# Nanobody variants against UPF0250 protein A3750_11780

The target is UPF0250 protein A3750_11780 from an unclassified Oleiphilus.

Target sequence: MADVPELEFPCHYPIKVICSNAPEVGEVVGAIVSEHAPGFDRDSIVAQESKNGNFVSLRISFQATDREQLDAMHKAITSVSHVKMVI

Starting nanobody, numbered sequentially along the chain: EVQLVESGGGLVQPGGSLRLSCAASDYTFGINVMGWYRQAPGKGREFVAAIYGNGHTKYADSVKGRFTISRDNSKNTVYLQMNSLRAEDTAVYYCAAALGFYKEYDYWGQGTQVTVSS

Backbone model:
Amino acid sequence: MADVPELEFPCHYPIKVICSNAPEVGEVVGAIVSEHAPGFDRDSIVAQESKNGNFVSLRISFQATDREQLDAMHKAITSVSHVKMVI
Amino acid sequence: EVQLVESGGGLVQPGGSLRLSCAASDYTFGINVMGWYRQAPGKGREFVAAIYGNGHTKYADSVKGRFTISRDNSKNTVYLQMNSLRAEDTAVYYCAAALGFYKEYDYWGQGTQVTVSS
Repeated sequence: MADVPELEFPCHYPIKVICSNAPEVGEVVGAIVSEHAPGFDRDSIVAQESKNGNFVSLRISFQATDREQLDAMHKAITSVSHVKMVI
Repeated sequence: EVQLVESGGGLVQPGGSLRLSCAASDYTFGINVMGWYRQAPGKGREFVAAIYGNGHTKYADSVKGRFTISRDNSKNTVYLQMNSLRAEDTAVYYCAAALGFYKEYDYWGQGTQVTVSS
């Protein structure tokens, strides 16, 4: 069975979270990242609204430590109701 | 549901080049890892190349320096540029995608045939 080749950890991992523009979405996503990424500074998140204000992108960089951490974080973030995409 | 559609396969002479494309149909899902695998007749499926969401790439030793994987996130498409093709590169090439970082890919394409022959 073909397996996904393993990233070398630890590594720098930038993600972009695309959300509908709701007042608490940034804090919810930030709390999730803090829970899974040691040493993450929640004030480091860069938010940018879409031209019409309907969406916000959250640029987040964290230290990836292992595959399980990445998978758990991804599942938690994508479960947030206003989150549309993680890229 | 993500569907992966490969294209760009064909017949080419040794030393030639091909560019494979793999388009994902549902761009509303993030795809964290995309890769290319190949299977020659009578052989097991062999890793070729992978690209991760952070931009890192990995290659099988047999293709390093000849093949380049790249990704266009705006089109949800991964490419495999294959240069200096050899007869041993003849295989069905499969695109694969993982939404997470488990050991297994979530989606596979149907494959595209690459034949390197004089």

All structures and binding effects here are computed, and none has been tested by experiment.

1. N32S shortens a polar side chain in CDR1 of the starting nanobody, which has no reliable pose from which to read contacts. Predicted affinity is essentially unchanged. The pose remains uncertain, and the starting sequence stays the current lead.

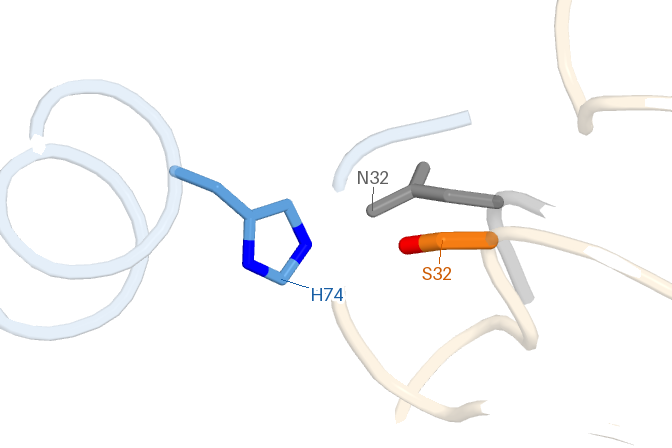
N32S near target His74, with the old side chain gray, the new one orange and target residues blue. In every panel, a dashed line is a polar contact in that particular model; the discussion ignores those that don't recur across predictions.

2. T28F puts an aromatic ring in place of CDR1 Thr28, whose contacts are likewise unknown. The variant comes out level in the prediction. It still finds no dependable placement, and the swap is not kept.

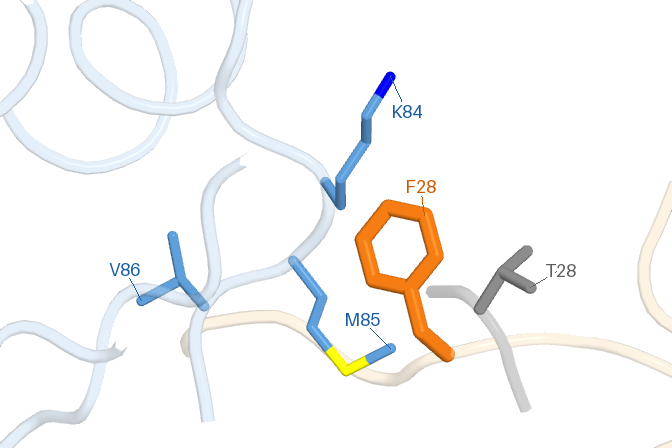
T28F with target Lys84, Met85 and Val86.

3. T28F is combined with Y52F and H56Q in CDR2, again with no trustworthy contacts for the old residues. This variant is predicted to bind better and becomes the current lead. A pose emerges in which Phe52 rests on target Pro5 and Leu7, while Gln56 lies against target Leu7 and Glu8 and hydrogen-bonds to the Glu8 backbone. Phe28 makes no consistent contact and made no difference alone, so the CDR2 pair is the likelier source of the gain.

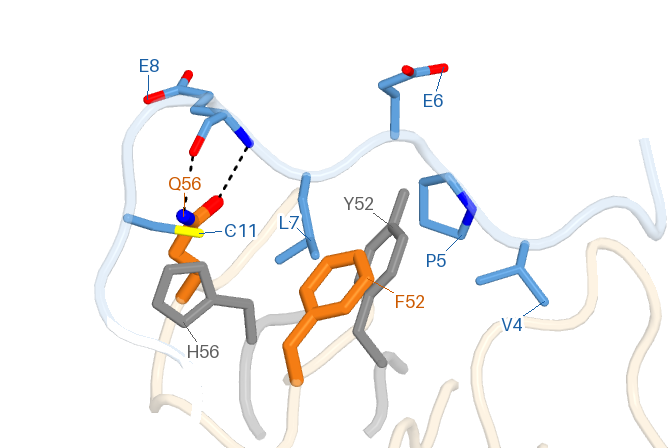
Y52F and H56Q beside the target stretch from Val4 to Glu8.

4. F52H, Q56D and K58E change three CDR2 residues. Phe52 and Gln56 make the contacts just described, while Lys58 touches target Pro5, hydrogen-bonds to the Glu6 backbone and forms a salt bridge with Glu8. Predicted affinity is lower, and the variant is dropped. No reliable pose survives. Placing acids near target Glu6 and Glu8 probably trades attraction for repulsion, though the swaps are not tested separately.

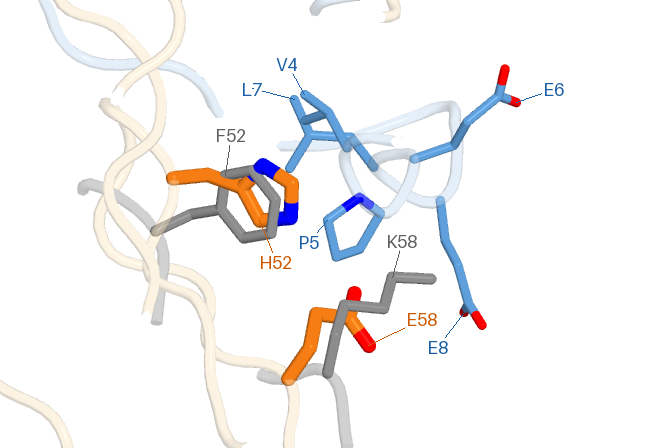
F52H and K58E with target Pro5, Glu6, Leu7 and Glu8.

5. Y102S removes a CDR3 ring that lies against target His74, at a position whose backbone hydrogen-bonds to target Arg67. The variant comes out far ahead in the prediction and becomes the current lead. Ser102 only grazes the target, but other binder residues shift: Phe52 reaches target Val4, the Gly53 backbone bonds to target Tyr13, and Phe101 exchanges target Ile15 for Asp71. The bulky tyrosine may have kept the loops from settling this way.

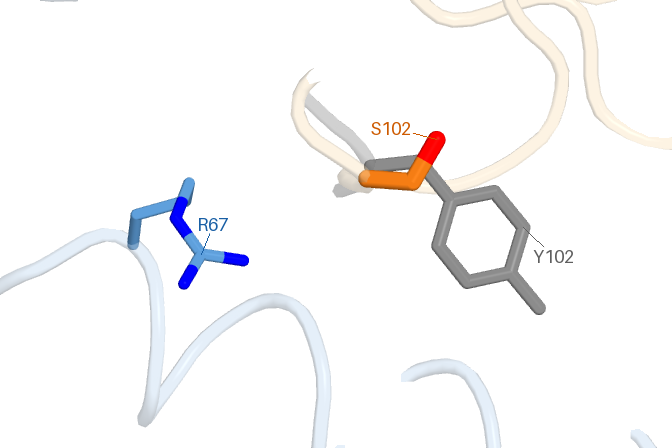
Y102S near target Arg67, with the old binder laid onto the new pose.

6. F29Y, Q56R and S102A alter all three CDRs. Phe29 sits on target Lys84 and Met85, Gln56 holds target Leu7 and Glu8, and Ser102 makes only glancing contact. The combination is predicted to bind much worse and is discarded. Tyr29 merely brushes target Met85, and Arg56 keeps target Leu7 but loses Glu8, despite their opposite charges. Ala102 behaves much like serine, so the other two swaps are the stronger suspects.

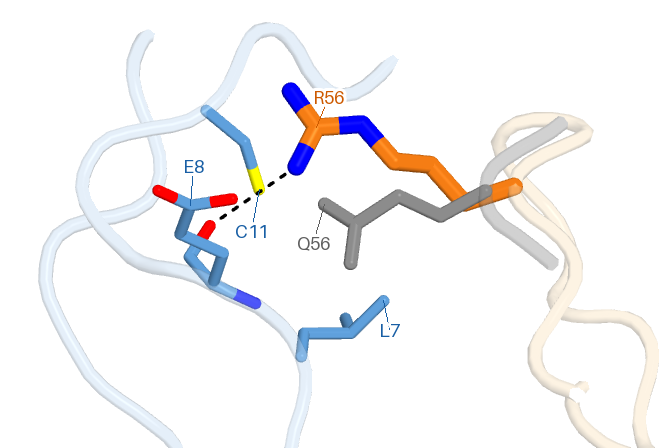
Q56R with target Leu7, Glu8 and Cys11.

7. G53R adds a long, charged side chain to CDR2 where the glycine backbone hydrogen-bonds to target Tyr13. Predicted affinity is far lower, so Gly53 stays. Arg53 lies on Tyr13 and bonds to the backbones of target Pro14 and Ile87, but the original hydrogen bond disappears and binder Phe29 and Phe52 each lose contact area. Making room for arginine probably disturbs the close fit that glycine allows.

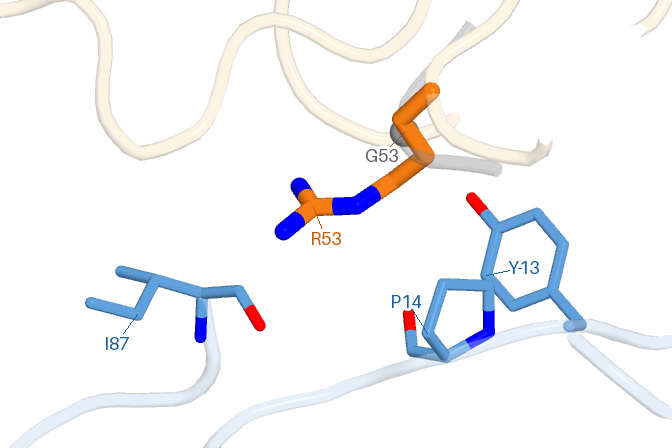
G53R with target Tyr13, Pro14 and Ile87.

8. V33A in CDR1 accompanies F101Y and Y105F in CDR3. Val33 and Tyr105 both touch target Val4, while Phe101 nestles among target Tyr13, Leu70, Asp71 and His74. The variant comes out behind in the prediction and is not kept. Ala33 nearly lets go of Val4, Tyr101 keeps its neighbors and adds a hydrogen bond to Tyr13, and Phe105 spreads along target Ala2 to Pro5. These contacts do not readily explain the loss.

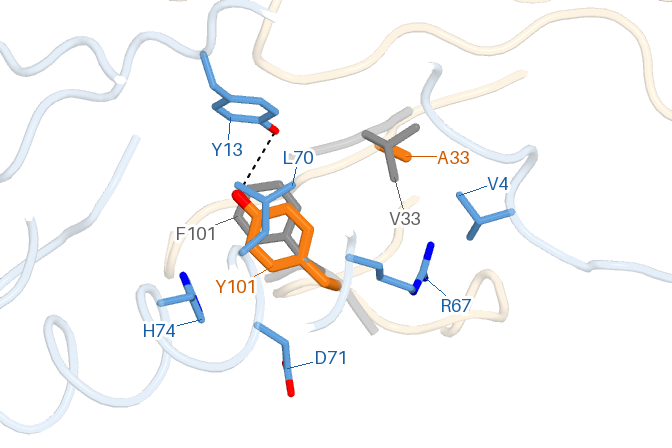
F101Y and V33A with target Val4, Tyr13, Leu70, Asp71 and His74.

9. F101L replaces the ring lodged among target Tyr13, Leu70, Asp71 and His74 with a smaller, branched side chain. It is predicted to bind worse, and Phe101 stays. Leu101 rests only on target Arg67 and Leu70, and binder Gly53 loses its bond to Tyr13. Leucine seems too small to span the space between the target's strand and helix.

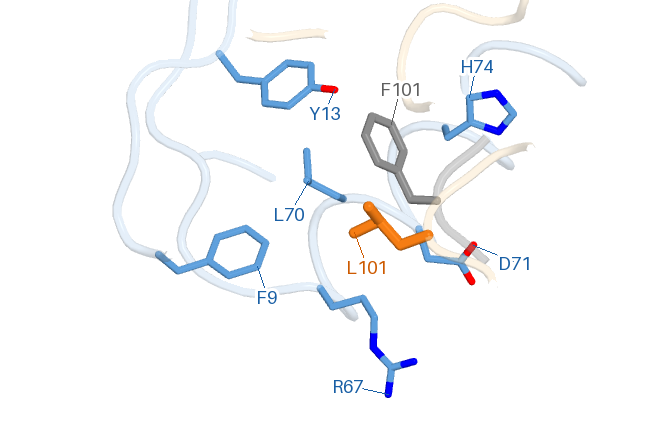
F101L with target Tyr13, Arg67, Leu70, Asp71 and His74.

10. F28W, N54V and Y105T come together. Phe28 skims target Met85, CDR2 Asn54 hydrogen-bonds to the backbone of target His12 and leans on Tyr13, and Tyr105 covers target Val4. Predicted affinity is much lower, and the lead is unchanged. The variant has no dependable pose. Valine cannot make asparagine's side-chain bond and threonine offers less surface than tyrosine, but neither can be blamed alone.

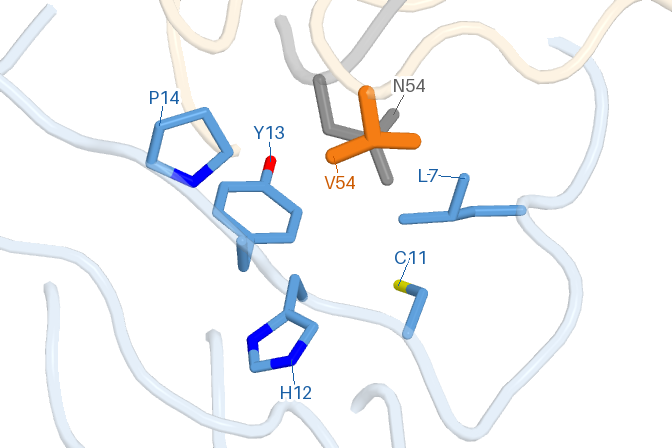
N54V with target Cys11, His12, Tyr13 and Pro14.

11. V33A, now on its own, trims the CDR1 side chain that touches target Val4. The variant is predicted to bind better and becomes the current lead. Ala33 makes only faint contact with Val4 and binder Phe29 leaves target Met85, so no added contact explains the gain; relief of crowding is one possibility. The loss in variant 8 therefore probably involves F101Y, Y105F or both.

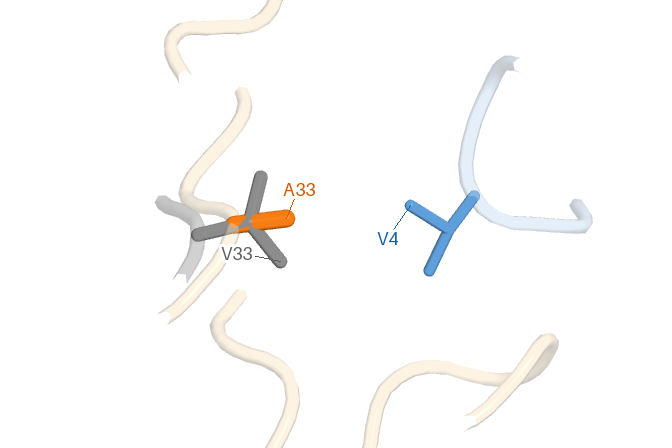
V33A beside target Val4.

12. G30S, Q56L and F101I change one residue in each CDR. Gly30 grazes target Ile87, Gln56 bonds to the backbone of target Glu8, and Phe101 sits between target Tyr13 and the helix. The variant falls far behind in the prediction and is dropped. Its pose is too uncertain to read. Losing both the glutamine amide and the ring is a plausible cause, consistent with variants 6 and 9.

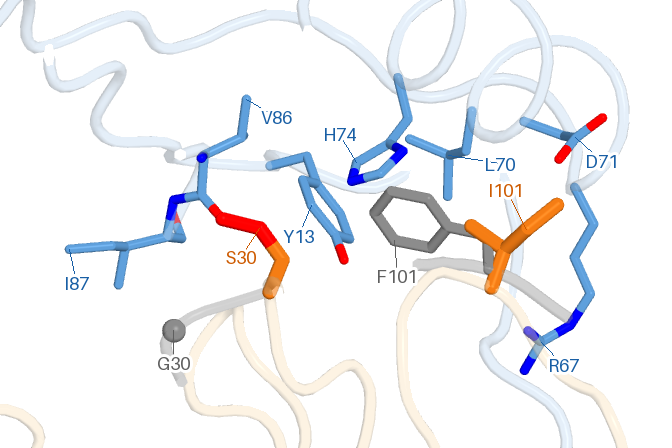
F101I and G30S with target Tyr13, Leu70, His74, Val86 and Ile87.

13. Y105L exchanges the CDR3 ring lying on target Asp3 and Val4 for an aliphatic side chain. Predicted affinity is far lower, so Tyr105 is retained. Leu105 keeps Val4 but touches target Ala2 instead of Asp3. A broad tyrosine may support this extended stretch better, though the small contact change hardly accounts for so large a drop.

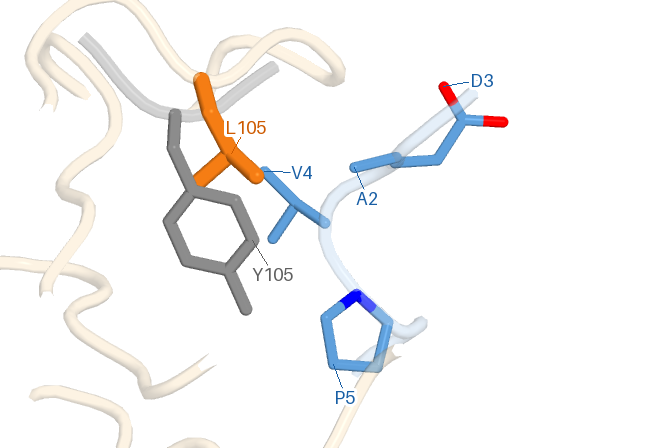
Y105L with target Ala2, Asp3, Val4 and Pro5.

14. N54M replaces the CDR2 amide that bonds to the target His12 backbone and leans on Tyr13. This variant is predicted to bind much worse and is set aside. Met54 still touches Tyr13 but cannot reproduce the hydrogen bond. Binder Gly53 also loses its bond to Tyr13, and Phe52 slips off target Pro5, suggesting that asparagine positions the whole loop.

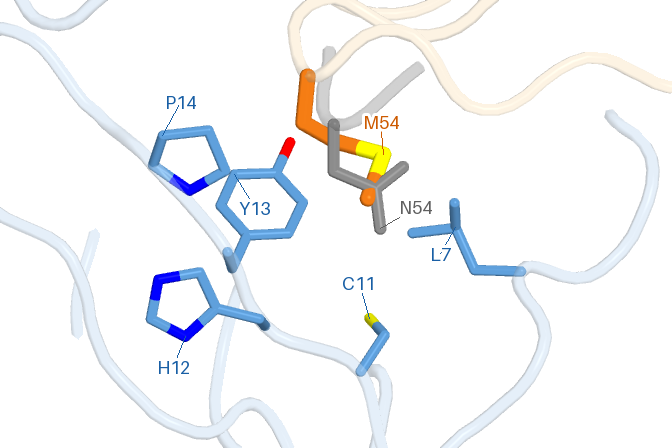
N54M with target Leu7, His12 and Tyr13.

15. G100V adds a branched side chain in CDR3 where glycine only brushes target His74. It comes out behind in the prediction, and Gly100 stays. Val100 reaches target Val86 and Ile87, while neighboring binder Phe101 leaves target Asp71 and meets Phe62. The new hydrophobic contact probably comes at the price of displacing that ring.

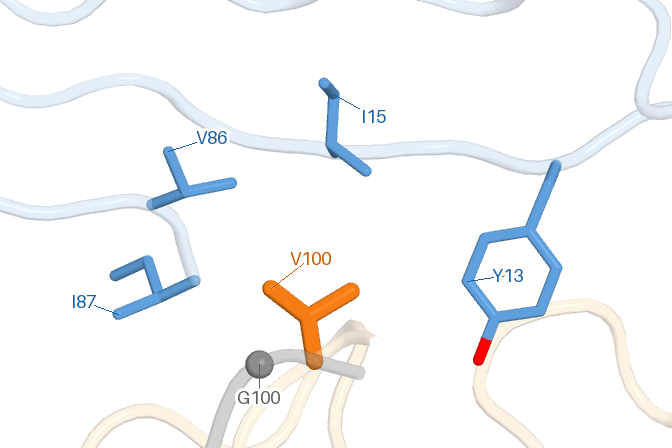
G100V with target Tyr13, Ile15, Val86 and Ile87, the old binder laid onto the new pose.

16. N54I puts a branched hydrophobic residue in place of the asparagine that engages target His12 and Tyr13. Predicted affinity is far lower, and the swap is not kept. Ile54 touches target Leu7 and Tyr13, but the hydrogen bonds from binder positions 53 and 54 both vanish. As with methionine, nonpolar contact appears to be a poor substitute for them.

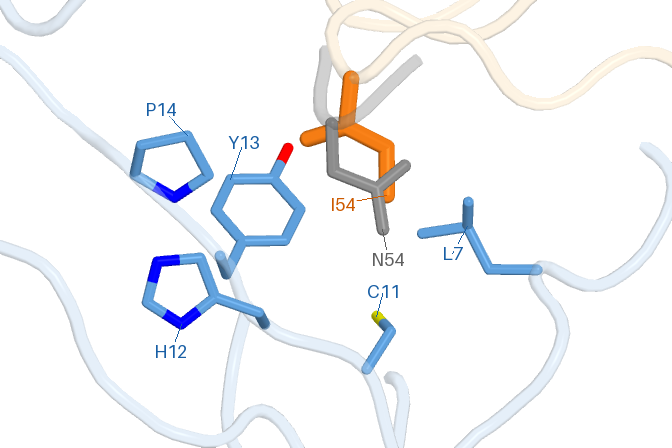
N54I with target Leu7, Cys11, His12 and Tyr13.

17. F52Y restores the original hydroxyl to the CDR2 ring resting on target Val4, Pro5 and Leu7. The variant is predicted to bind worse, so Phe52 stays. Tyr52 hydrogen-bonds to the Pro5 backbone instead of lying against that residue, and binder Phe101 loses target Asp71. This patch seems to prefer a wholly nonpolar ring, which suggests that Y52F contributed to variant 3.

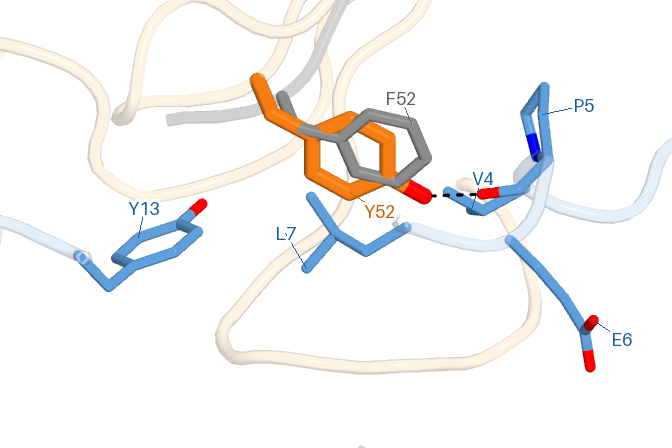
F52Y with target Val4, Pro5, Glu6 and Leu7.

The best design overall is variant 11, carrying T28F, V33A, Y52F, H56Q and Y102S. It is predicted to bind far better than the starting nanobody, with moderate confidence in the modeled interface.

Final sequence: EVQLVESGGGLVQPGGSLRLSCAASDYFFGINAMGWYRQAPGKGREFVAAIFGNGQTKYADSVKGRFTISRDNSKNTVYLQMNSLRAEDTAVYYCAAALGFSKEYDYWGQGTQVTVSS

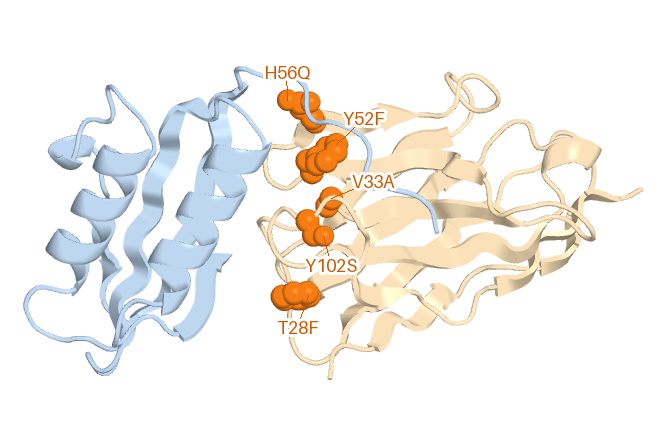
The final complex, with the target pale blue, the binder pale orange and side chains that differ from the start as orange spheres.

The predictions favor a binder that cradles the target's N-terminal stretch. Binder Phe52 supplies a nonpolar ring for target Val4, Pro5 and Leu7, and Tyr105 a broad one for Asp3 and Val4. Framework Tyr37, Phe47 and Trp108 also touch this stretch, though they were never varied. Around target Glu6 and Glu8, the favored pairing is a neutral amide at binder position 56 and a positive lysine at 58, with the caveat that both were changed only alongside other residues.

At target His12 and Tyr13, the predictions favor glycine at binder position 53 and asparagine at 54 for their hydrogen bonds. Binder Phe101 bridges target Tyr13 and the helix bearing Leu70, Asp71 and His74, while binder Phe29 and Ile31 cover the target's C-terminal end. Small residues are favored at binder positions 33, 100 and 102. The models argue against bulk there or at 53, hydrophobic replacements at 54, leucine at 101 or 105, a hydroxyl on ring 52, and probably acids facing the target's glutamates.